Client: The target is an inner membrane ABC transporter ATP-binding protein from Enterobacteriaceae.

Target sequence: MSQTPLIKSGLLKEIICKALPLPVDDKSLSEVLHQVGLGKLAARIHDHDRWGDILSSGEKQRIALARLILRRPKWIFLDETTSHLEEQEAIRLLRLVREKLPTSGVIMVTHQPGVWNLADDICDISTVL

Starting minibinder: MKTDREIAAEILEYVLEVLRENEADSPDDYVRKLPDGDVIRVNYEADDGFIDIHADYGGEDDVEVDILARSRESAIALIEAALEILR

In silico complex, binder last:
Amino acid sequence: MSQTPLIKSGLLKEIICKALPLPVDDKSLSEVLHQVGLGKLAARIHDHDRWGDILSSGEKQRIALARLILRRPKWIFLDETTSHLEEQEAIRLLRLVREKLPTSGVIMVTHQPGVWNLADDICDISTVL
Amino acid sequence: MKTDREIAAEILEYVLEVLRENEADSPDDYVRKLPDGDVIRVNYEADDGFIDIHADYGGEDDVEVDILARSRESAIALIEAALEILR
């Protein structure tokens, strides 16, 4: 049994933009990276490195949200996707996702109480977790 | 004509099947061909701290679904709960 790392070694832009439906130019990628709080990576999108080893769990969560914004899905299902981030930053990022993707349906599980205020409805799913 | 909600539920049912039948976290396309010729495609990747699943329903009613979860097991639980909400 082996596990393949999600964020691996390689070119950063290719890692972030993998399987996106449309090409993303450098300016658009840099803008999204700034918006999710990864402005320091915006200058490094053409760098090769061992990104899976370099990036923190919180940075990986921010990249996942950046990919979400770039993919523009109709339905979004989130489980603790901001758990490695401080609550106010989690609120900011999830508000950003709602602003960028206003017509997308979102179902989210989180233990961060401040994030609950972003929801239209709140369900207790403690028996599922 | 299926609604976006009904299509999302079909996508989630296949994602659930894929996650339950596959233990490797390799990036790959998993494909289900429907009787009418449309396809559901699933790709997922896992890393320390999350799993990122992208799925779509190809054809005239393109619907894309993203799922971000802590692990394969929590993704399964999230999808089961989501199906209860969507159905």

Consultant: Every structure and effect on binding described here comes from computation, not experiment.

Client: Suppose the binder carries p.Val65Lys and p.Leu78Phe. Does it become a poorer binder?

Consultant: Yes, it is predicted to be far poorer. In the starting design, Val65 on strand 4 rests against the target's Phe77, while Leu78 on helix 2 touches the target's Phe77, Leu78 and Asp79. The variant has no reliable pose. Charge beside that aromatic ring, or extra bulk, could be responsible.

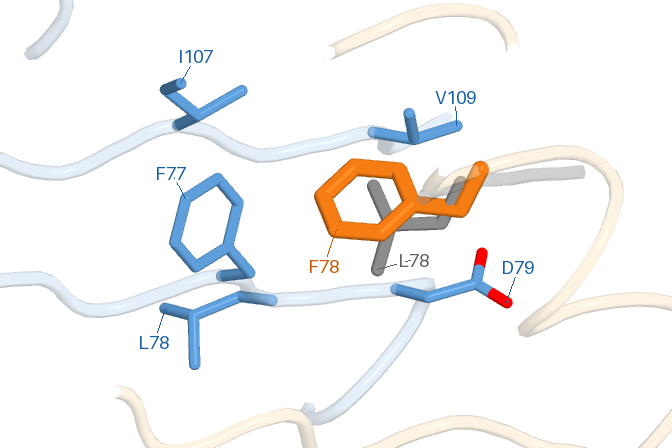
Close-up of p.Leu78Phe near the target's Phe77, Leu78 and Asp79, with the old side chain gray, the new one orange and target residues blue. Each close-up shows one of several predicted models, with close polar atoms joined by dashes; the discussion ignores those that don't recur across predictions.

Client: Quick check on p.Asp4Pro with p.Leu78Arg: gain, loss or wash?

Consultant: A large predicted loss. Asp4 on helix 1 only grazes the target's Lys74 and Trp75, whereas the binder's Leu78 makes hydrophobic contact. No convincing complex emerges. Arginine may suit that greasy spot badly, though proline could also disturb the helix.

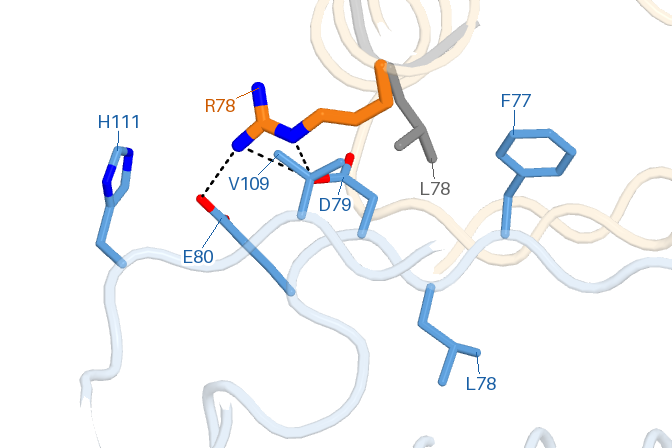
Close-up of p.Leu78Arg near the target's Phe77, Leu78 and Asp79.

Client: Are p.Ala77Gly and p.Leu86Trp worth keeping for binding?

Consultant: Yes, predicted binding improves, and this becomes the working design. Both lie on helix 2, where position 77 makes no consistent contact either way. Trp86, like leucine, meets the target's Trp75, Phe77 and Ile107, and its larger ring may cover them better. The binder's Leu78 gains the target's Val109, while Ile85 loses the target's Ile107. Neither substitution can claim sole credit.

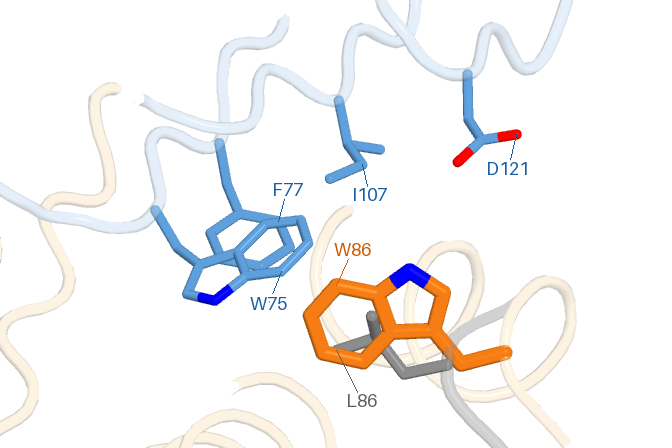
Close-up of p.Leu86Trp near the target's Trp75, Phe77 and Ile107.

Client: Are p.Glu64Lys and p.Ser74Thr likely to hurt the interaction?

Consultant: No, they are predicted to help, and both join the working design. Lys64 on strand 4 retains backbone hydrogen bonds to the target's Lys74 and Trp75, and its long side chain touches the target's Pro21 as well as Pro73. Thr74 on helix 2 preserves serine's hydrogen bond to the target's Asp79. Elsewhere, the binder's Glu45, His54 and Ala55 gain the target's Arg67, Ala19 and Arg71 respectively, which may offset some lost helix 2 packing.

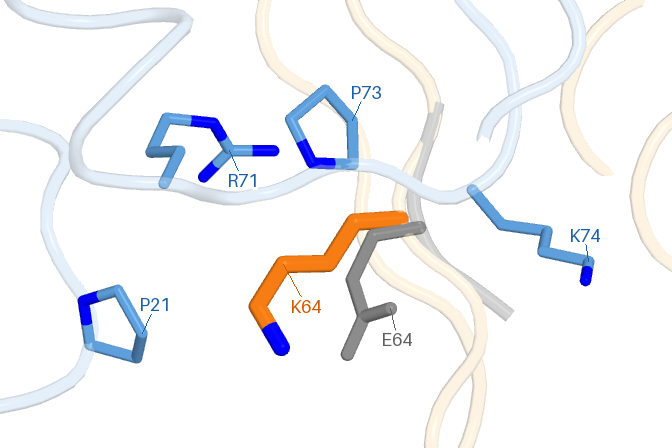
Close-up of p.Glu64Lys near the target's Pro21, Pro73 and Lys74.

Client: Do p.Asp4Glu and p.Ile67Val damage the interface?

Consultant: No, predicted binding holds, and the working design stays. The longer Glu4 adds a salt bridge to the target's Lys74, and Val67 on strand 4 still meets the target's Phe77. An exposed ion pair may be worth little, since water competes for both charges.

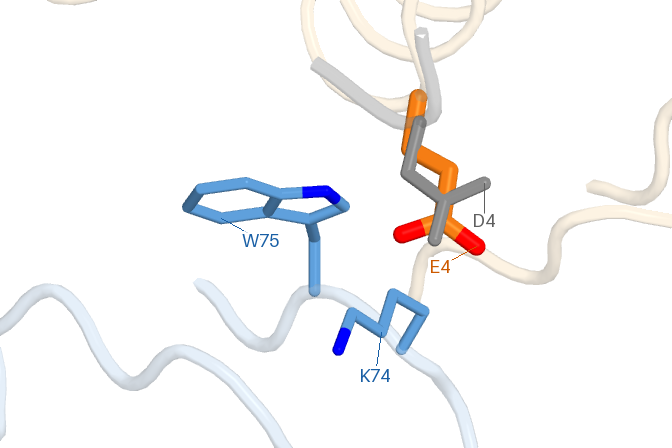
Close-up of p.Asp4Glu near the target's Lys74 and Trp75.

Client: How does a variant with p.Leu68Ile and p.Arg70Ser compare with the working design?

Consultant: It is predicted to match it, so neither is kept. Ile68 on strand 4 preserves leucine's backbone bonds and its packing against the target's Ala64, Leu78 and Thr81, adding the target's Leu68. In the following loop, Ser70 gives up arginine's salt bridge to the target's Asp79. That bridge seems dispensable, unless isoleucine compensates.

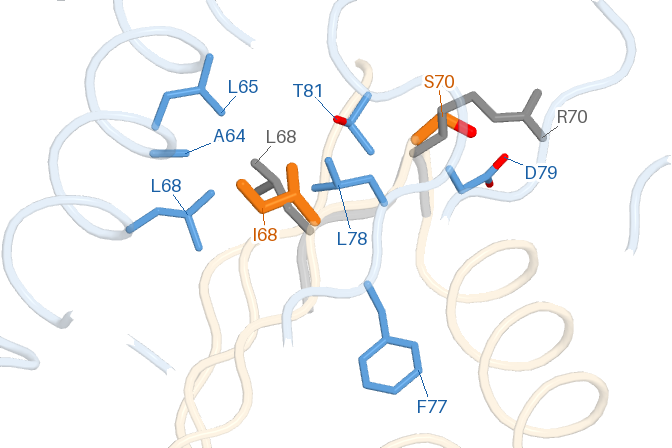
Close-up of p.Leu68Ile and p.Arg70Ser near the target's Ala64, Leu68, Leu78, Asp79 and Thr81.

Client: Suppose p.Leu78Lys and p.Ile85Phe are present. Is the binder poorer?

Consultant: Yes, far poorer in the prediction, with no dependable pose. On helix 2, Leu78 normally lies against the target's Phe77, and Ile85 just brushes the target's Leu129. Putting charge into hydrophobic packing is again a plausible cause, although the bulkier Phe85 may contribute.

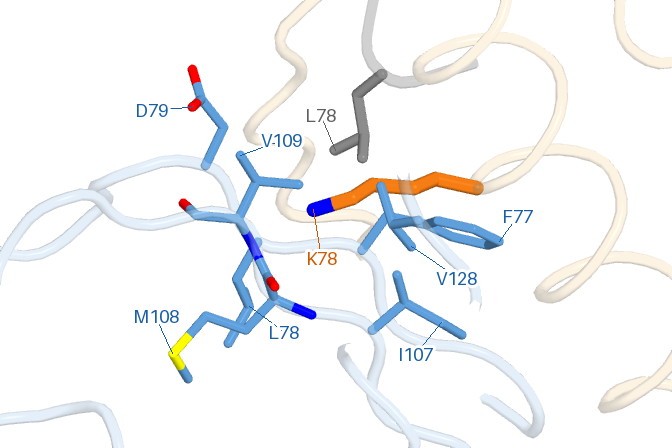
Close-up of p.Leu78Lys, laid onto the working design's pose, near the target's Phe77, Ile107 and Val109.

Client: Gain, loss or wash for p.Glu45Asp with p.Leu68Ile?

Consultant: A predicted wash, so nothing changes. On strand 2, Glu45 forms salt bridges with the target's Lys8, Lys18 and Arg67; the shorter aspartate keeps the latter two. Ile68 retains leucine's contacts, adding the target's Leu68 and a backbone hydrogen bond to its Thr81. Preserving each side chain's character seems sufficient here.

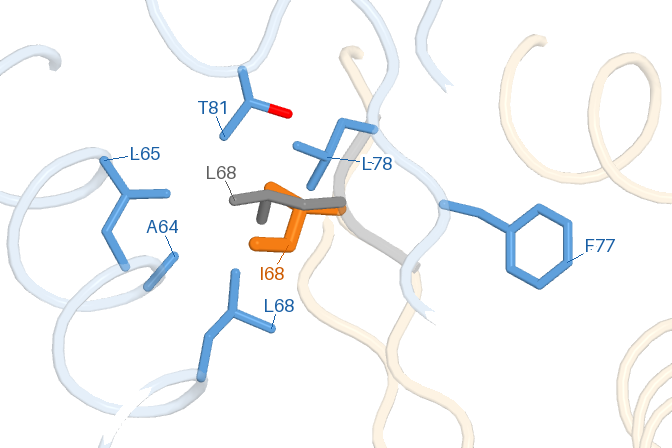
Close-up of p.Leu68Ile near the target's Ala64, Leu68, Leu78 and Thr81.

Client: Would p.Asp52Glu and p.Ala81Val be worth adopting?

Consultant: Not especially; predicted binding barely changes, and they are left out. Glu52 on strand 3 keeps the salt bridge to the target's Arg67 and also touches its Ala64. Val81 on helix 2 reaches the target's Cys123 and Val128, where alanine has no regular partner. The binder's Glu45 loses its bridge to that same arginine, perhaps cancelling these gains.

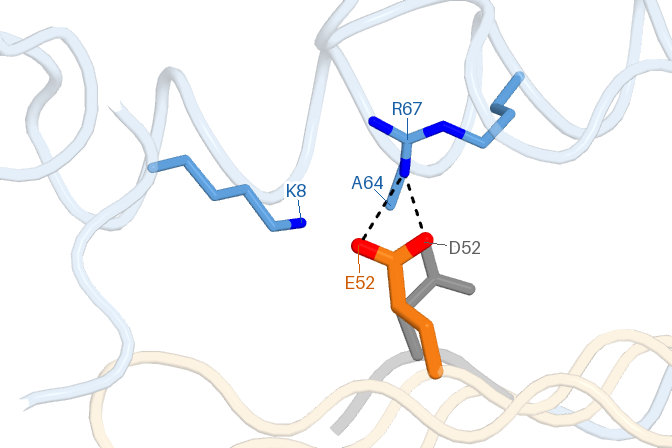
Close-up of p.Asp52Glu near the target's Lys8, Ala64 and Arg67.

Client: Is the interaction likely to suffer from p.Thr74Ser and p.Trp86Leu?

Consultant: No, it is expected to stay about the same, and Thr74 and Trp86 remain. Ser74 still hydrogen-bonds to the target's Asp79; Leu86 keeps the target's Trp75 but loses its Phe77. Since both are reversions, the earlier gains may owe more to the binder's Gly77 and Lys64, though neither is tested alone.

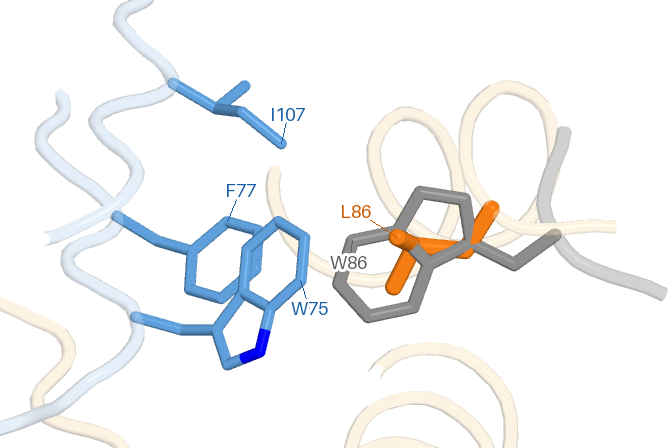
Close-up of p.Trp86Leu near the target's Trp75, Phe77 and Ile107.

Client: Can you tell me whether p.Asp66Tyr and p.Leu68Met damage the interface?

Consultant: Yes, predicted binding suffers, so both are dropped. Strand 4 keeps its backbone bonds, but Tyr66 trades aspartate's salt bridge to the target's Arg71 for packing against the target's Leu68 and Leu78. The binder's Met68 loses contact with the latter leucine. Hydrophobic contact at position 66 may be a poor replacement for the charge pair.

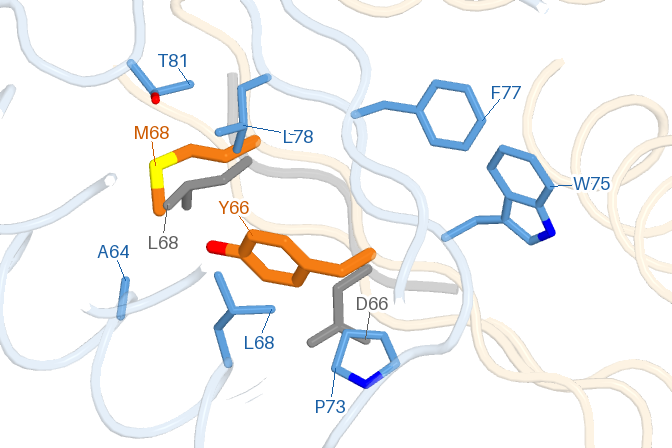
Close-up of p.Asp66Tyr and p.Leu68Met near the target's Ala64, Leu68, Pro73 and Leu78.

Client: Evaluate p.Glu23Gln with p.Ala46Ser against the working design.

Consultant: The variant is predicted to match it and is not adopted. Position 23, in a loop, has no lasting target contact with either residue. Position 46 on strand 2 only skims the target's Leu6, as alanine or serine. Both seem too peripheral for such mild changes to matter.

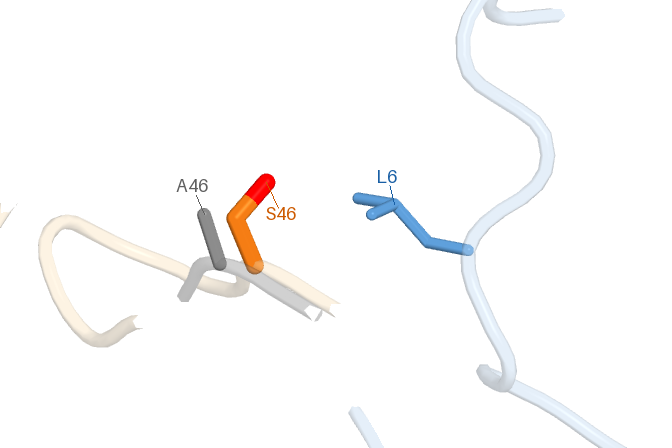
Close-up of p.Ala46Ser near the target's Leu6.

Client: With p.Ala55Leu and p.Asp56Trp, would the binder be poorer?

Consultant: Yes, the predicted decline is large. Both strand 3 positions engage the target's Arg71, Ala55 through a backbone hydrogen bond and Asp56 through a salt bridge. The bulky replacements hardly reach it, and the binder's His54 loses the target's Ala19. This suggests that the arginine needs polar partners with room to approach.

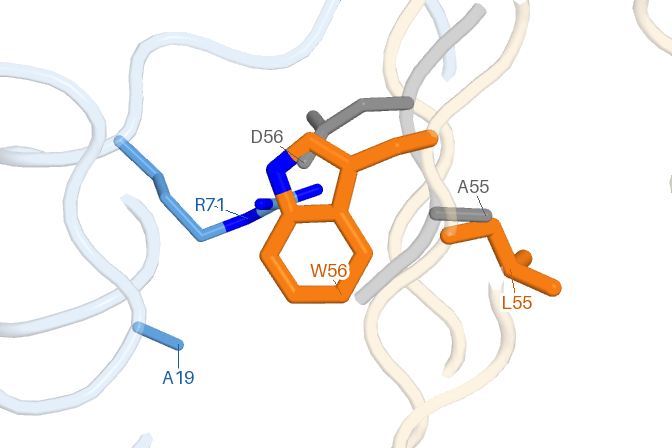
Close-up of p.Ala55Leu and p.Asp56Trp near the target's Ala19 and Arg71.

Client: Quick check on p.Asp66Leu with p.Leu78Ala: gain, loss or wash?

Consultant: A large predicted loss. Leu66 keeps its backbone bonds but cannot form a salt bridge with the target's Arg71. Ala78 touches the target's Val109 instead of Phe77, and the binder shifts position. Weakening a charged anchor and a hydrophobic one together probably explains it, in unknown proportions.

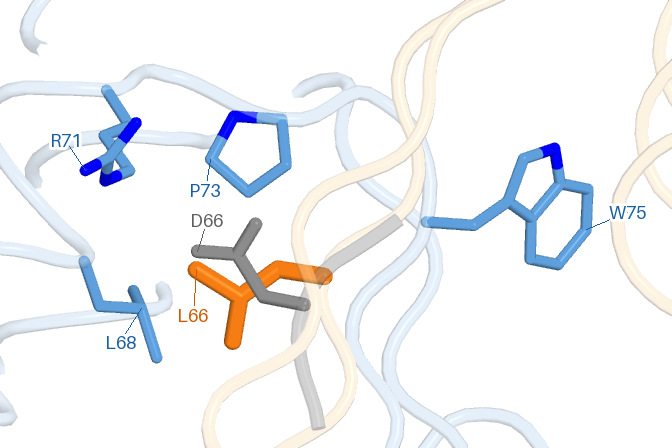
Close-up of p.Asp66Leu near the target's Leu68, Arg71 and Pro73.

Client: If p.His54Phe and p.Ile67Trp were adopted, would they be worth keeping?

Consultant: No, predicted binding declines. Phe54 on strand 3 touches the target's Ala19 and Arg71, as histidine does, and Trp67 still meets the target's Phe77. The binder's Ala55 loses its hydrogen bond to that arginine, but so it does in the harmless double reversion. The contacts do not clearly explain this result.

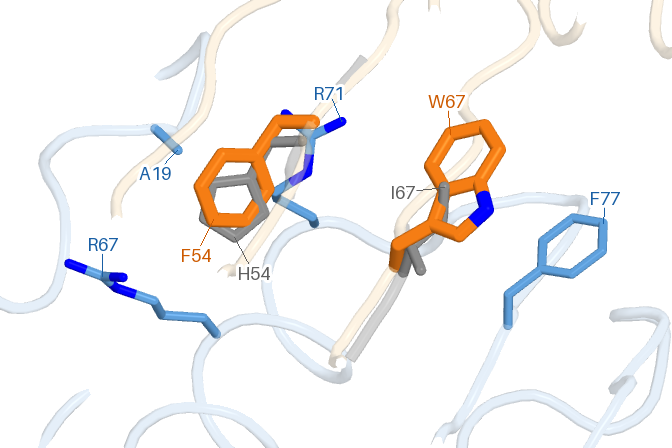
Close-up of p.His54Phe and p.Ile67Trp near the target's Ala19, Arg71 and Phe77.

Client: Are p.Lys64Asp and p.Leu68Ser likely to hurt?

Consultant: Yes, they are predicted to hurt. Strand 4's backbone pairing survives, but Asp64 no longer reaches the target's Pro21, and the small, polar Ser68 gives up packing against the target's Ala64, Leu78 and Thr81. Salt bridges to the target's Arg67 also disappear. Backbone pairing apparently needs side-chain support.

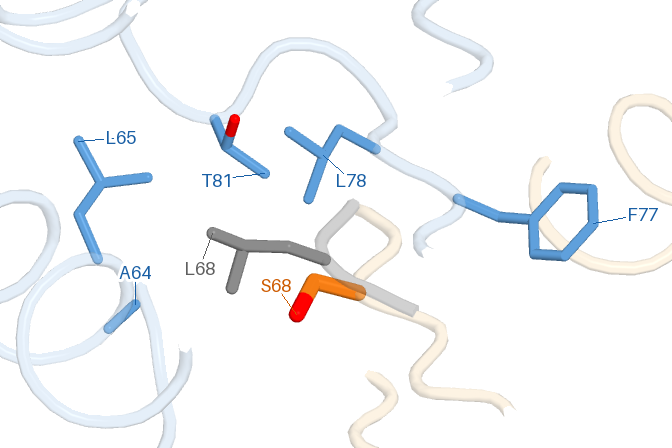
Close-up of p.Leu68Ser near the target's Ala64, Leu78 and Thr81.

Client: Would p.Leu12Tyr and p.Asp66Gly damage the interface?

Consultant: Yes, predicted binding suffers severely, and no credible pose remains. Leu12 on helix 1 normally contacts the target's Phe77, where tyrosine may be too large. Gly66 removes the acid facing the target's Arg71 and may loosen the pairing strand. Either could be decisive.

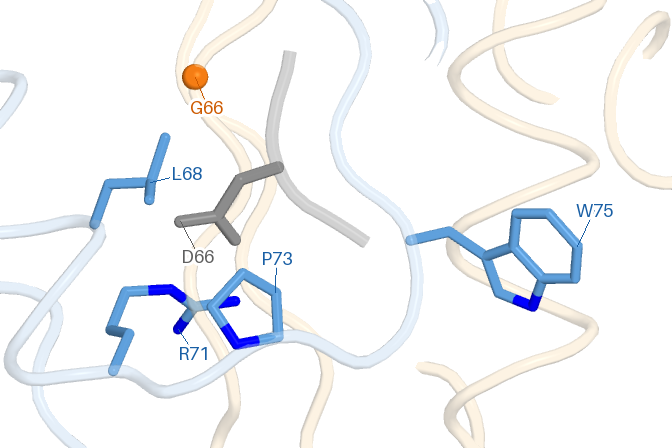
Close-up of p.Asp66Gly, laid onto the working design's pose, near the target's Arg71, Pro73 and Trp75.

Client: How do p.Ala8Val and p.Arg70His fare against the working design?

Consultant: About equally in the prediction, so they are not carried forward. Val8 on helix 1 adds the target's Phe77 to alanine's contact with its Trp75. His70 touches the target's Thr81 instead of Asp79 and Glu80. Once more, the loop's salt bridge appears expendable.

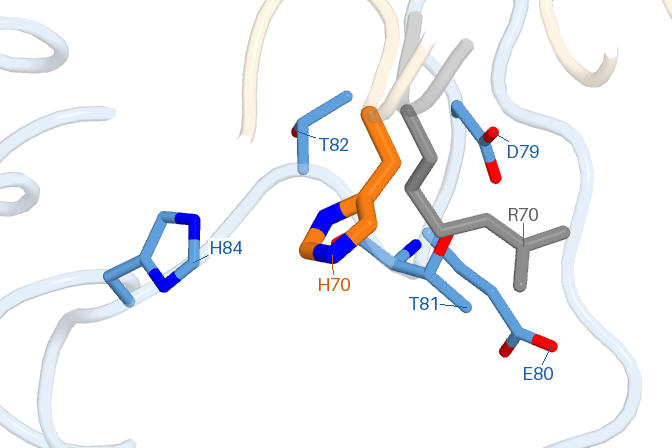
Close-up of p.Arg70His near the target's Asp79, Glu80 and Thr81.

Client: Suppose p.Lys64Glu and p.Arg70Pro are present. Is this a poorer binder?

Consultant: Yes, it is predicted to be poorer. Glu64 loses the target's Pro21, and Pro70 stays against the target's Asp79 and Glu80 without a salt bridge. The binder's Ala55 and Asp56 also lose their bonds to the target's Arg71. Since other variants tolerate losing Arg70, the acid at position 64 is suspect, though proline could distort the loop.

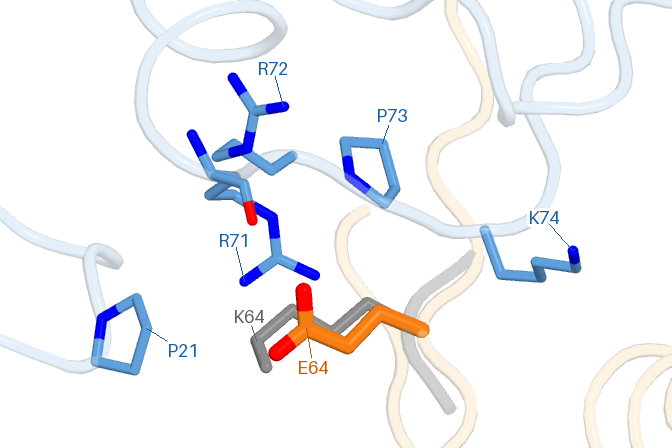
Close-up of p.Lys64Glu near the target's Pro21, Arg71 and Pro73.

Client: Which design is best overall?

Consultant: The working design, carrying p.Glu64Lys, p.Ser74Thr, p.Ala77Gly and p.Leu86Trp. It is predicted to bind better than the starting design, with a confidently modelled interface.

Final sequence: MKTDREIAAEILEYVLEVLRENEADSPDDYVRKLPDGDVIRVNYEADDGFIDIHADYGGEDDVKVDILARSRETAIGLIEAALEIWR

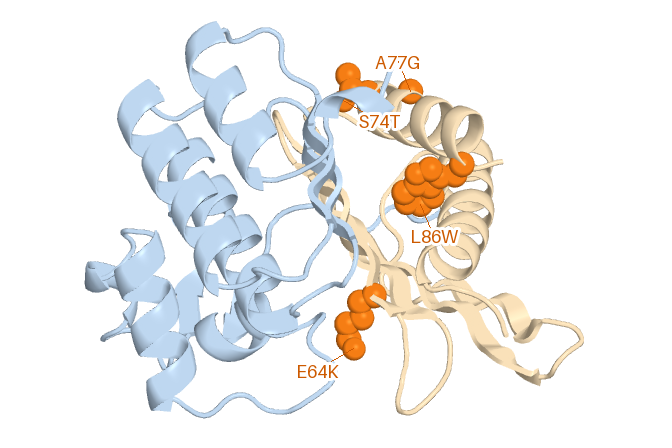
The final complex, with the target pale blue, the binder pale orange and side chains that differ from the start as orange spheres.

Client: What does this target want from a binder?

Consultant: The predictions favor a strand, binder residues 64 to 68, that pairs backbone to backbone with the target from Lys74 to Asp79. Along it, they favor lysine over an acid at 64, aspartate at 66, and leucine or isoleucine at 68.

They also favor hydrophobic cover for the target's Trp75 and Phe77, from the binder's Ala8, Leu12, Val65, Ile67, Leu78, Ala82 and tryptophan or leucine at 86. Acids at binder positions 45, 47, 52 and 56 complement the target's lysines and arginines, while serine or threonine at 74 bonds to the target's Asp79. Binder position 70 is more forgiving.

Because substitutions come in pairs, individual blame remains an inference. Still, the predictions argue against replacing the binder's Leu78 or Asp66, putting charge or much larger side chains against the target's Phe77, and crowding the target's Arg71 with hydrophobic bulk.